The target is UPF0102 protein D5S17_23030 from Pseudonocardiaceae.

Target sequence: MTTTATAELGTAGEQLATDHLTGHGMVILARNWRGRNGELDVIATDGDQLIVCEVKTRRAATVALPEDAVDDAKARRIRTLAQEWLDSHGLNACAVRYDIIAIIWPPDGTPQLRHIEEAF

Starting nanobody (VHH), numbered sequentially along the chain: EVQLQESGGGLVQAGGSLRLSCAASGSTVSDNAAGWYRQAPGKQREVVAVILRNGILFYVDSVKGRFTISRDNAKNTVYLQMNSLKPEDTAVYYCNVARGGEVSPEEWGKGTLVTVSS

Backbone model:
Amino acid sequence: MTTTATAELGTAGEQLATDHLTGHGMVILARNWRGRNGELDVIATDGDQLIVCEVKTRRAATVALPEDAVDDAKARRIRTLAQEWLDSHGLNACAVRYDIIAIIWPPDGTPQLRHIEEAF
Amino acid sequence: EVQLQESGGGLVQAGGSLRLSCAASGSTVSDNAAGWYRQAPGKQREVVAVILRNGILFYVDSVKGRFTISRDNAKNTVYLQMNSLKPEDTAVYYCNVARGGEVSPEEWGKGTLVTVSS
Repeated sequence: MTTTATAELGTAGEQLATDHLTGHGMVILARNWRGRNGELDVIATDGDQLIVCEVKTRRAATVALPEDAVDDAKARRIRTLAQEWLDSHGLNACAVRYDIIAIIWPPDGTPQLRHIEEAF
Repeated sequence: EVQLQESGGGLVQAGGSLRLSCAASGSTVSDNAAGWYRQAPGKQREVVAVILRNGILFYVDSVKGRFTISRDNAKNTVYLQMNSLKPEDTAVYYCNVARGGEVSPEEWGKGTLVTVSS
């Protein structure tokens, strides 16, 4: 796999994640939003709250991988970026939920998607 | 089944105004978030404005101060008032209502065409 193929996998995974979210009745508000100190993958709403969704895509592993988790430092960074986004849009009163969409996308197979609500 | 019908598009000169309407059936607009989206030729569909169930409003940066989303619960209708229109606003406009996974995003309606001439 080349570096370009890895970037294309990430882009495809984000598209699959947004299709999943909209298929479950959510509205996508932003993708790949760059704030002061990082980037948010997907920002959506279910009508009542903001859902900030981290998307993790990988090929089926031949080696055991750690859980697709967001560590405490990254969680804090994402929450700070989410507040920055809310401030820029005047949405400070909106509740926020933080999700993970984990995708395993084998080279020759069907992607497998797990949506972990309130992951952090 | 929820059905959405957009109307109110047309040809307008830059600086002009249009009001789009989205009539919903099979779902209650007041119970859900509703939004307007647009797709220009050769581009992906993008969000324009969203009104949340609790009345909080979201606008993409390019339309802030020019567009206003609203709803009329008695008529089960969502509106988009578009002022100070620019040629860059030219697109097919679509509405959608969040329904908790009951409607596929691939089931968009026909939309309503807005053309802004310079």

All structures and binding changes here are computed predictions, not measurements.

## Design 1: R53S/F58Y

Both substitutions are in the binder's CDR2. The starting nanobody has no reliable placement on the target, so Arg53 and Phe58 have no contacts to assign. For this mutant, predicted binding is diminished. It cannot be placed reliably either, which leaves the drop unexplained, and the starting sequence remains the running best.

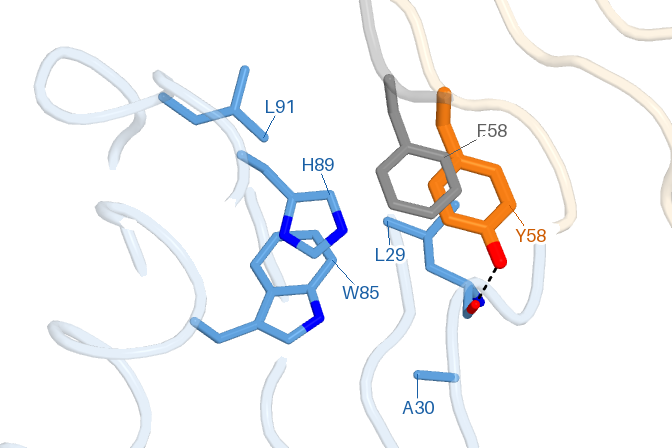
F58Y, with the old side chain gray, the new one orange, and target Leu29, Trp85, His89 and Leu91 blue. The close-ups each come from a single predicted structure, whose polar contacts are dashed; some don't hold up in repeat predictions, and the text doesn't count them.

## Design 2: R53N/I56F

Arg53 and Ile56, both in CDR2 and without assignable contacts, become asparagine and phenylalanine. The model suggests that affinity is higher than before, and this becomes the running best.

A defined pose appears. Asn53 rests on target Gly47, shares a backbone-to-backbone hydrogen bond with it, and also bonds to Asp48. Phe56 lies against target Leu91, Ala93 and Cys94. That nonpolar patch plausibly suits an aromatic ring, though neither substitution can be credited alone.

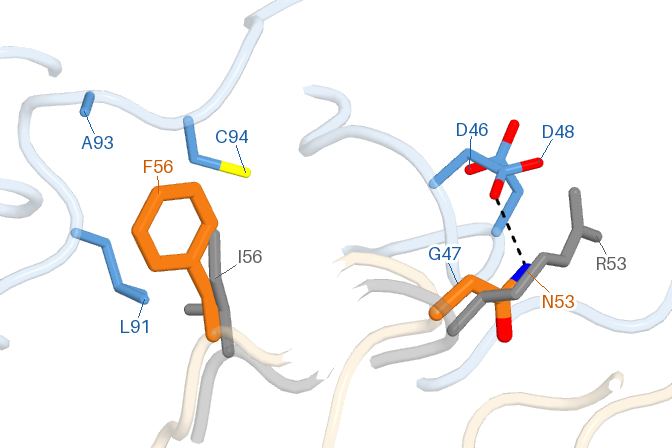
R53N/I56F with target Gly47, Asp48, Leu91, Ala93 and Cys94.

## Design 3: S104H

Ser104 in CDR3 only grazes target Gly23. The predicted binding verdict for histidine here is steady. His104 finds no lasting partner, which suggests the position is peripheral, and the substitution is not kept.

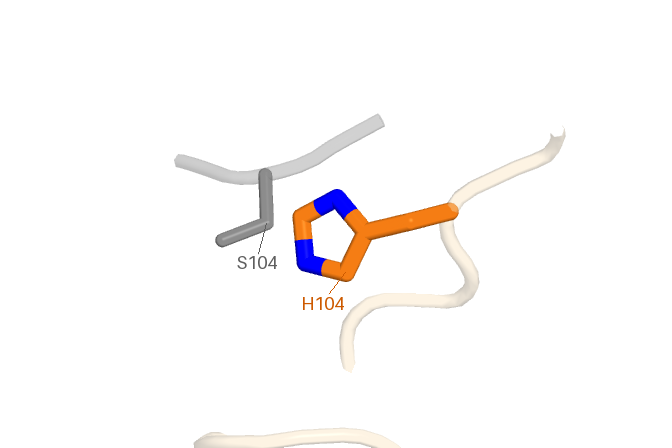
S104H, with the old binder overlaid on the new pose and no target residue near enough to draw.

## Design 4: L52M

Leu52 in CDR2 sits against target Gly47. The computed outcome of L52M is a gain in binding, and it is carried forward.

Met52 keeps that contact and also reaches target Thr45, Leu50 and Cys94, while binder Asn54 gains a hydrogen bond to the backbone of target Asp48. Methionine is longer and more flexible than leucine, so it probably extends further into this largely nonpolar spot.

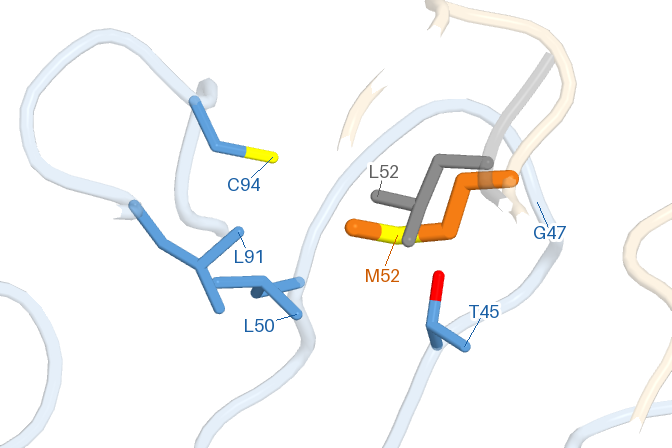
L52M with target Thr45, Gly47, Leu50 and Cys94.

## Design 5: F56L/F58I

Two CDR2 rings become aliphatic side chains. Phe56 covers target Leu91, Ala93 and Cys94, and Phe58 covers Leu29, Trp85 and His89. Following F56L/F58I, the nanobody is predicted to bind more weakly, so both rings stay.

Leu56 only brushes target Leu91, Ile58 keeps Trp85 and His89 but loses Leu29, and the bond from binder Asn54 to target Asp48 disappears. The smaller side chains seem unable to span these surfaces.

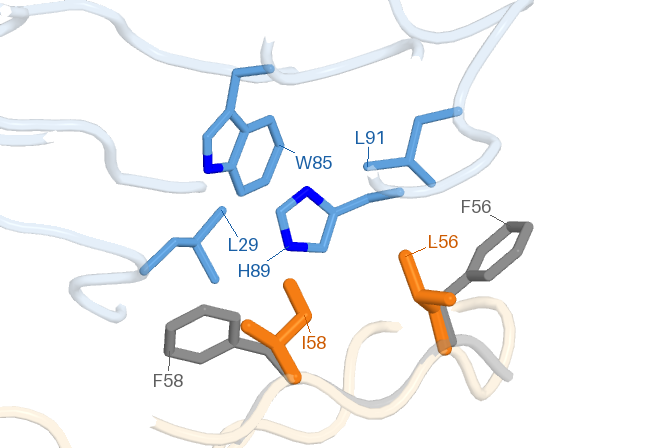
F56L/F58I with target Leu29, Trp85, His89 and Leu91, the old binder overlaid on the new pose.

## Design 6: E102R

This reverses the charge of Glu102, a CDR3 residue in marginal contact with target His24. If E102R were made, binding would probably be untouched. Arg102 makes the same faint contact, so charge appears to matter little here. Design 4 remains the running best.

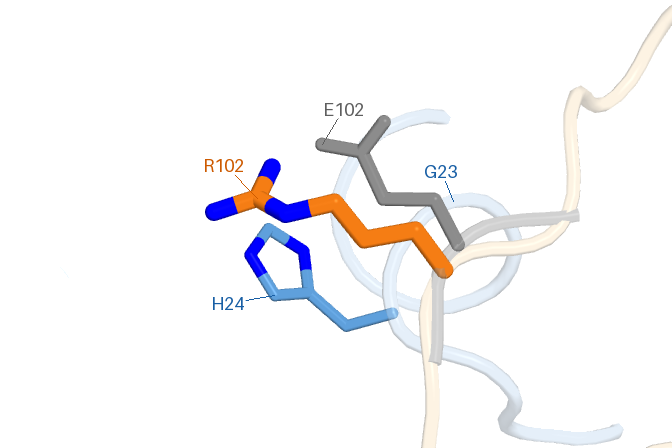
E102R with target Gly23 and His24.

## Design 7: V50A/N53L/G101V/V103A

In CDR2, Val50 contacts target Leu29, and Asn53 makes its backbone bond with Gly47. In CDR3, Gly101 and Val103 skim the target between Thr22 and Gly25. For this mutant, predicted binding is greatly diminished, and nothing is kept.

The pose shifts. Ala50 only grazes target Val27 and Leu29, and Leu53 touches Gly47 and Asp48 without the backbone bond. Binder Met52, Asn54 and Phe56 each lose a contact, while Ala103 settles on target His24 and framework Tyr37 engages target Ile28. Disturbing CDR2 likely costs more than the new contacts return, but no single substitution can be blamed.

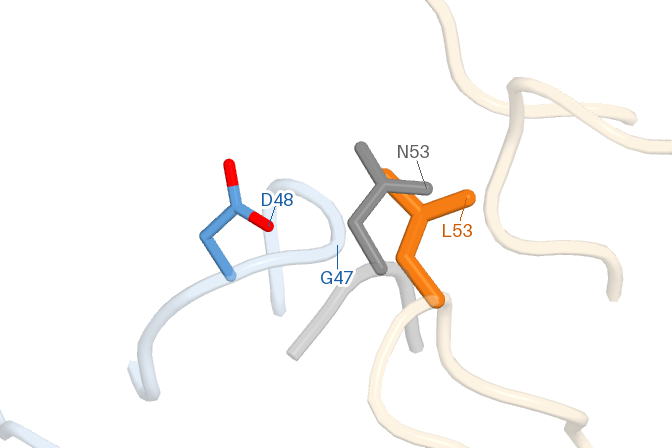
N53L with target Gly47 and Asp48.

## Design 8: F58L

Binder Phe58, which spans target Leu29, Trp85 and His89, now changes alone. The model suggests that F58L leaves affinity far lower than before, and no dependable pose remains. Leucine is still hydrophobic, so the ring's size and flat face probably matter beside the target's tryptophan and histidine. Phe58 stays.

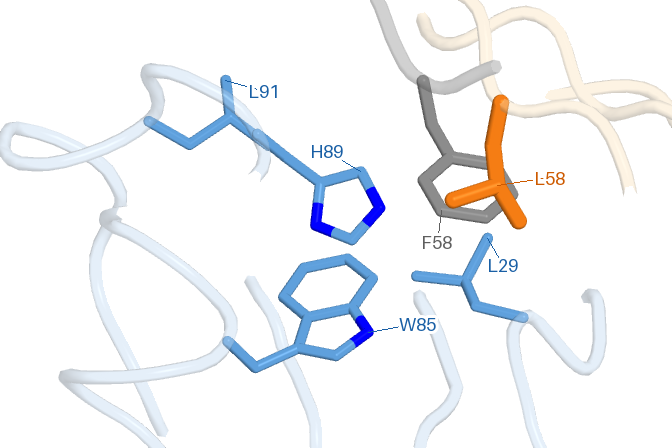
F58L with target Leu29, Trp85, His89 and Leu91.

## Design 9: V50N

Binder Val50 leans on target Leu29 and is replaced by an amide side chain. The predicted verdict is that binding worsens. Asn50 loses Leu29 and makes only glancing contact with target Val27 and Thr45. A polar group likely gives up water here without gaining a hydrogen bond in return. Valine is retained.

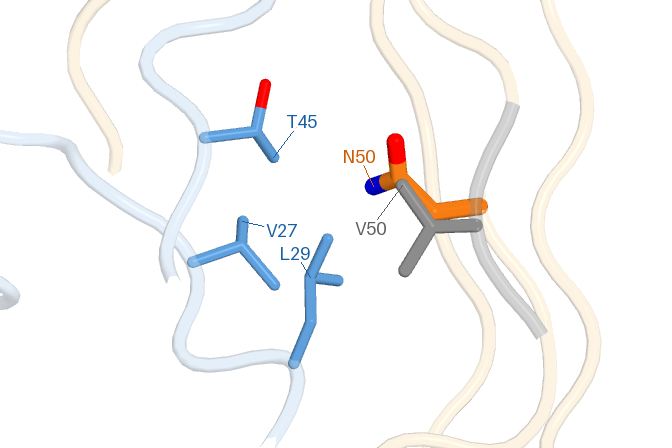
V50N with target Val27, Leu29 and Thr45.

## Design 10: V50I/F56W

Two CDR2 residues grow: Val50, on target Leu29, and Phe56, on Leu91, Ala93 and Cys94. The computed outcome is a large loss of binding, and the pair is discarded. With no trustworthy pose, there are no new contacts to read. Crowding is a reasonable guess, and it could come from either position.

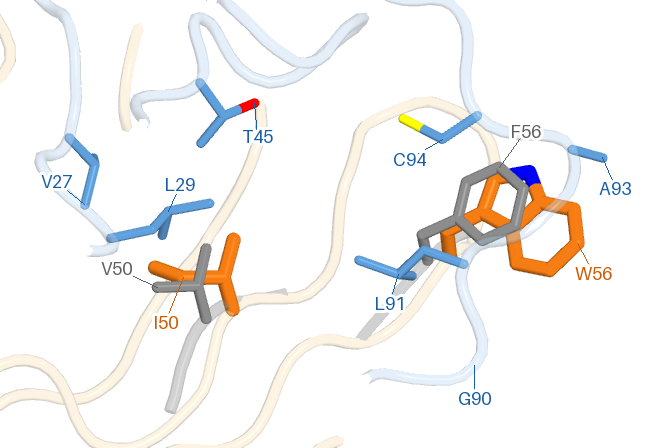
V50I/F56W with target Val27, Leu29, Leu91, Ala93 and Cys94.

## Design 11: M52V/V103H

Binder Met52 reaches target Thr45, Gly47, Leu50 and Cys94, whereas Val103 in CDR3 just brushes Thr22, Gly23 and Gly25. Following M52V/V103H, the nanobody is expected to bind much more weakly, and its placement becomes uncertain. Losing methionine's reach is the likelier cause, although the two effects are not separated. Design 4 is still the running best.

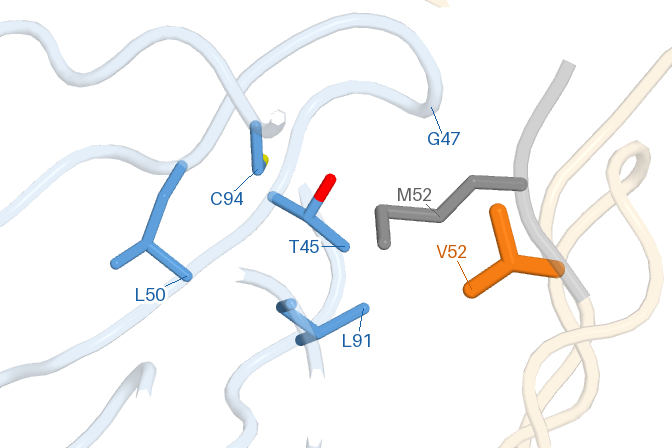
M52V with target Thr45, Gly47, Leu50 and Cys94.

## Design 12: N53R/G101R

Asn53 in CDR2 rests on target Gly47 and bonds to its backbone, while Gly101 in CDR3 skims His24 and Gly25. If both became arginine, binding would probably be improved, and this is the new running best.

Arg53, the starting residue restored, keeps the backbone bond and forms a salt bridge with target Asp48. Arg101 touches the target only lightly. Binder Ala33 now meets target Gly47, Met52 meets Asp48, and Asp61 hydrogen-bonds to His89, though binder Val47 loses target Leu29. Charge pairing may explain the gain, but it is not tested alone.

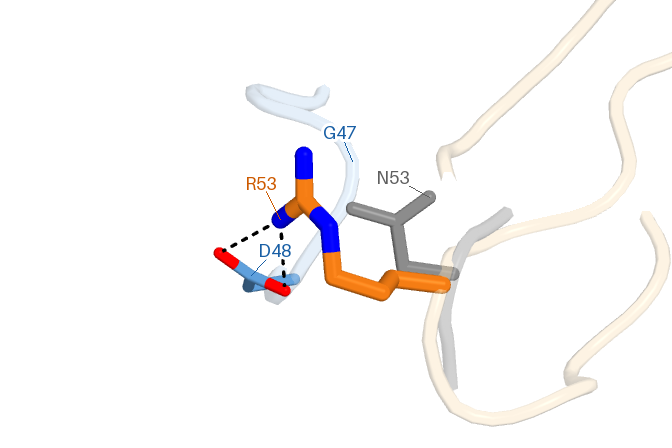
N53R with target Gly47 and Asp48.

## Design 13: A33I/R53I/E102R/S104P

All three CDRs change. Ala33 in CDR1 touches target Gly47, and Arg53 bonds to Gly47 and pairs with Asp48. In CDR3, Glu102 now rests on target Gly23, and Ser104 has no stable contact. For this mutant, predicted binding is enhanced, and all four substitutions are carried forward.

Ile33 spreads across target Val27, Thr45, Asp46 and Gly47. Ile53 gives up the salt bridge but keeps the backbone bond, Arg102 adds a backbone-to-backbone bond with target Gly23, and Pro104 has no steady partner. Binder Val50 picks up target Leu29 again, and Met52 trades Asp48 for Thr45 and Leu50. Broader nonpolar packing is a plausible reason for the gain, and the Arg53 salt bridge appears dispensable.

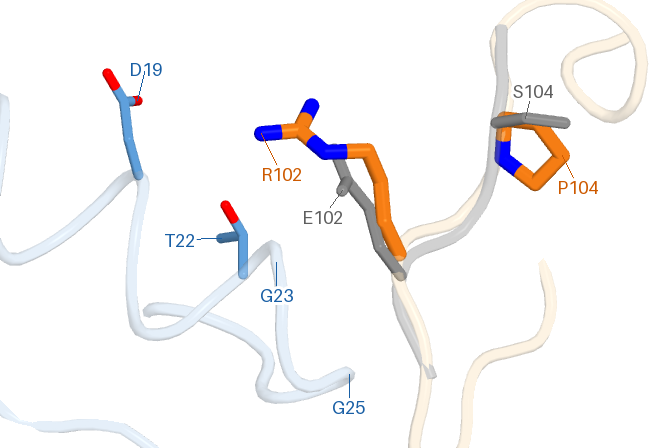
E102R/S104P with target Asp19, Thr22, Gly23 and Gly25.

## Design 14: A98R/V103N

In CDR3, Ala98 grazes target Gly25, and Val103 now has no regular partner. The model suggests that A98R/V103N leaves affinity about where it was.

Arg98 hydrogen-bonds to the backbone of target Met26 and lies against Val27, and Asn103 brushes Gly23. Binder Arg102, however, loses its hold on Gly23, so gains and losses may cancel. Design 13 remains the running best.

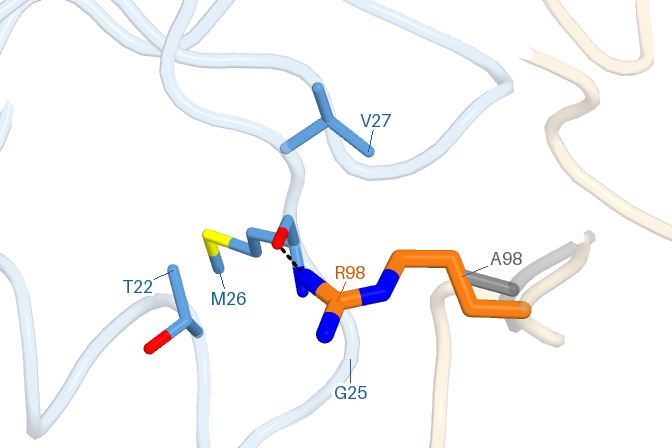
A98R with target Thr22, Gly25, Met26 and Val27.

## Design 15: N54Y/F58L

Asn54 in CDR2 hydrogen-bonds to the backbone of target Gly47 and Asp48 and rests on Asp48. Binder Phe58 still covers target Leu29, Trp85 and His89. The predicted binding verdict is much worse, with no credible pose, and neither substitution is kept. F58L alone has a similar effect in design 8, so this says little about tyrosine at 54.

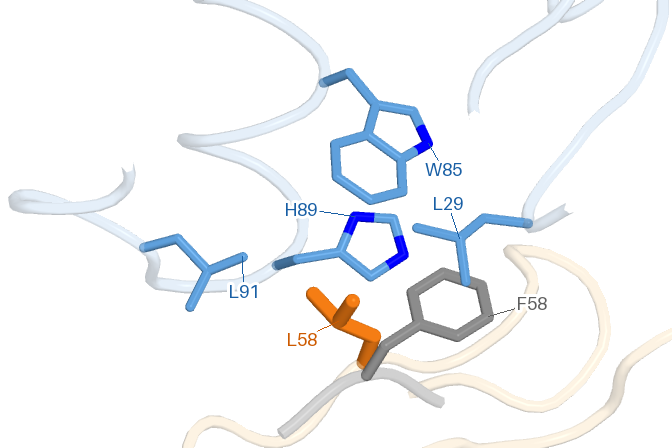
F58L with target Leu29, Trp85, His89 and Leu91.

## Design 16: M52T

Binder Met52 now nestles among target Thr45, Gly47, Gln49, Leu50 and Cys94. The modelled outcome of M52T is a large loss of binding, so methionine stays.

Thr52 reaches only Gly47. Its binder neighbours suffer too: Ile33 loses target Thr45, and Ile53 loses both its packing and its backbone bond with Gly47. A short, polar side chain probably leaves the site underfilled and loosens the loop around it.

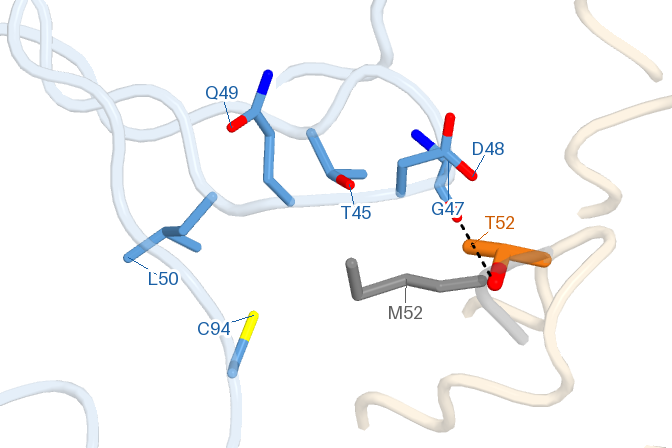
M52T with target Thr45, Gly47, Gln49, Leu50 and Cys94.

## Design 17: V103N

Val103 in CDR3, with no persistent target contact, now changes alone. If V103N were made, binding would probably be unaffected, and the running best is unchanged. Asn103 finds no partner either, and binder Arg102 again lets go of target Gly23. With no Arg98 to compensate this time, the Gly23 contact appears to be worth little.

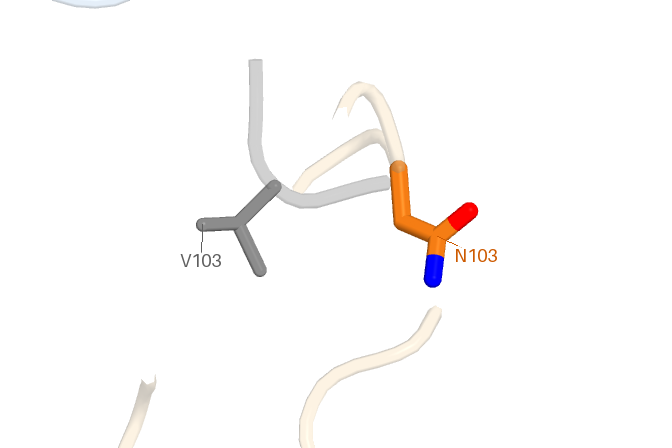
V103N, with no target residue close enough to draw.

## Design 18: I33L/R102E

Binder Ile33 covers target Val27, Thr45, Asp46 and Gly47, and Arg102 rests on Gly23 and bonds to its backbone. Following I33L/R102E, the nanobody is predicted to bind more weakly, and the pair is dropped.

Leu33 misses Asp46, Glu102 touches Gly23 without the bond, and binder Val50 loses target Leu29. Since designs 6 and 17 suggest that position 102 contributes little, the altered branching at 33 is the likelier cause, though it is not isolated.

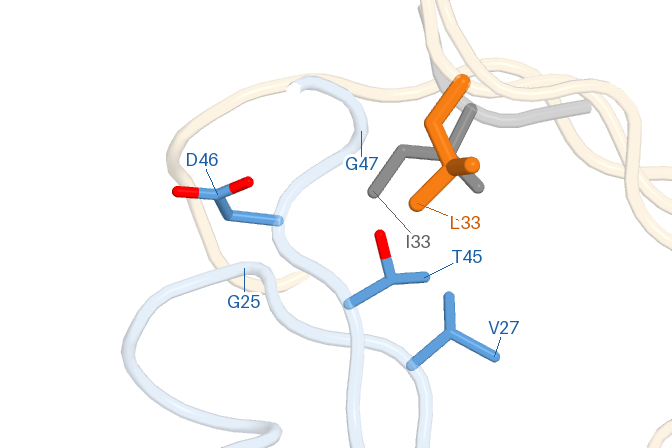
I33L with target Val27, Thr45, Asp46 and Gly47.

## The overall best and what the predictions favor

Design 13 is the overall best, with a confidently modelled interface and far better predicted binding than the start. Its net substitutions are A33I/L52M/R53I/I56F/G101R/E102R/S104P.

Final sequence: EVQLQESGGGLVQAGGSLRLSCAASGSTVSDNIAGWYRQAPGKQREVVAVIMINGFLFYVDSVKGRFTISRDNAKNTVYLQMNSLKPEDTAVYYCNVARGRRVPPEEWGKGTLVTVSS

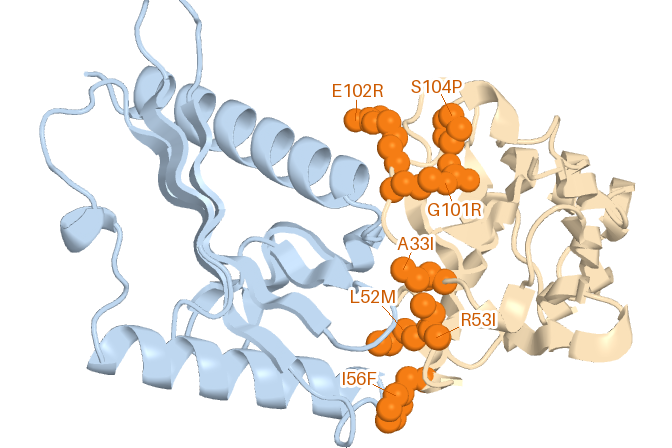
The whole final complex, with the target pale blue, the binder pale orange, and side chains that differ from the start as orange spheres.

The predictions favor a largely hydrophobic interface carried by CDR2. Single substitutions support a long, flexible methionine at 52 reaching target Thr45, Leu50 and Cys94, a phenylalanine at 58 against Leu29, Trp85 and His89, and a nonpolar valine at 50 on Leu29. Phe56 on the target's Leu91, Ala93 and Cys94 patch and Ile33 over Val27 and Thr45 to Gly47 are also favored, though only on the evidence of combined substitutions.

Binder positions 53 and 54 hydrogen-bond to the backbone of the target's Gly47 and Asp48 loop, and asparagine, arginine and isoleucine at 53 all support that pairing. Around this core, binder Arg99 forms a salt bridge with target Asp48, while framework Tyr37, Asp61 and Lys64 meet target Val27, His89 and Ser88 respectively. None of those binder residues is varied.

The predictions argue against shortening residue 52, replacing the ring at 58 with an aliphatic chain, putting a polar group at 50, or enlarging 50 and 56 together. Single substitutions at CDR3 positions 102 to 104 make little predicted difference.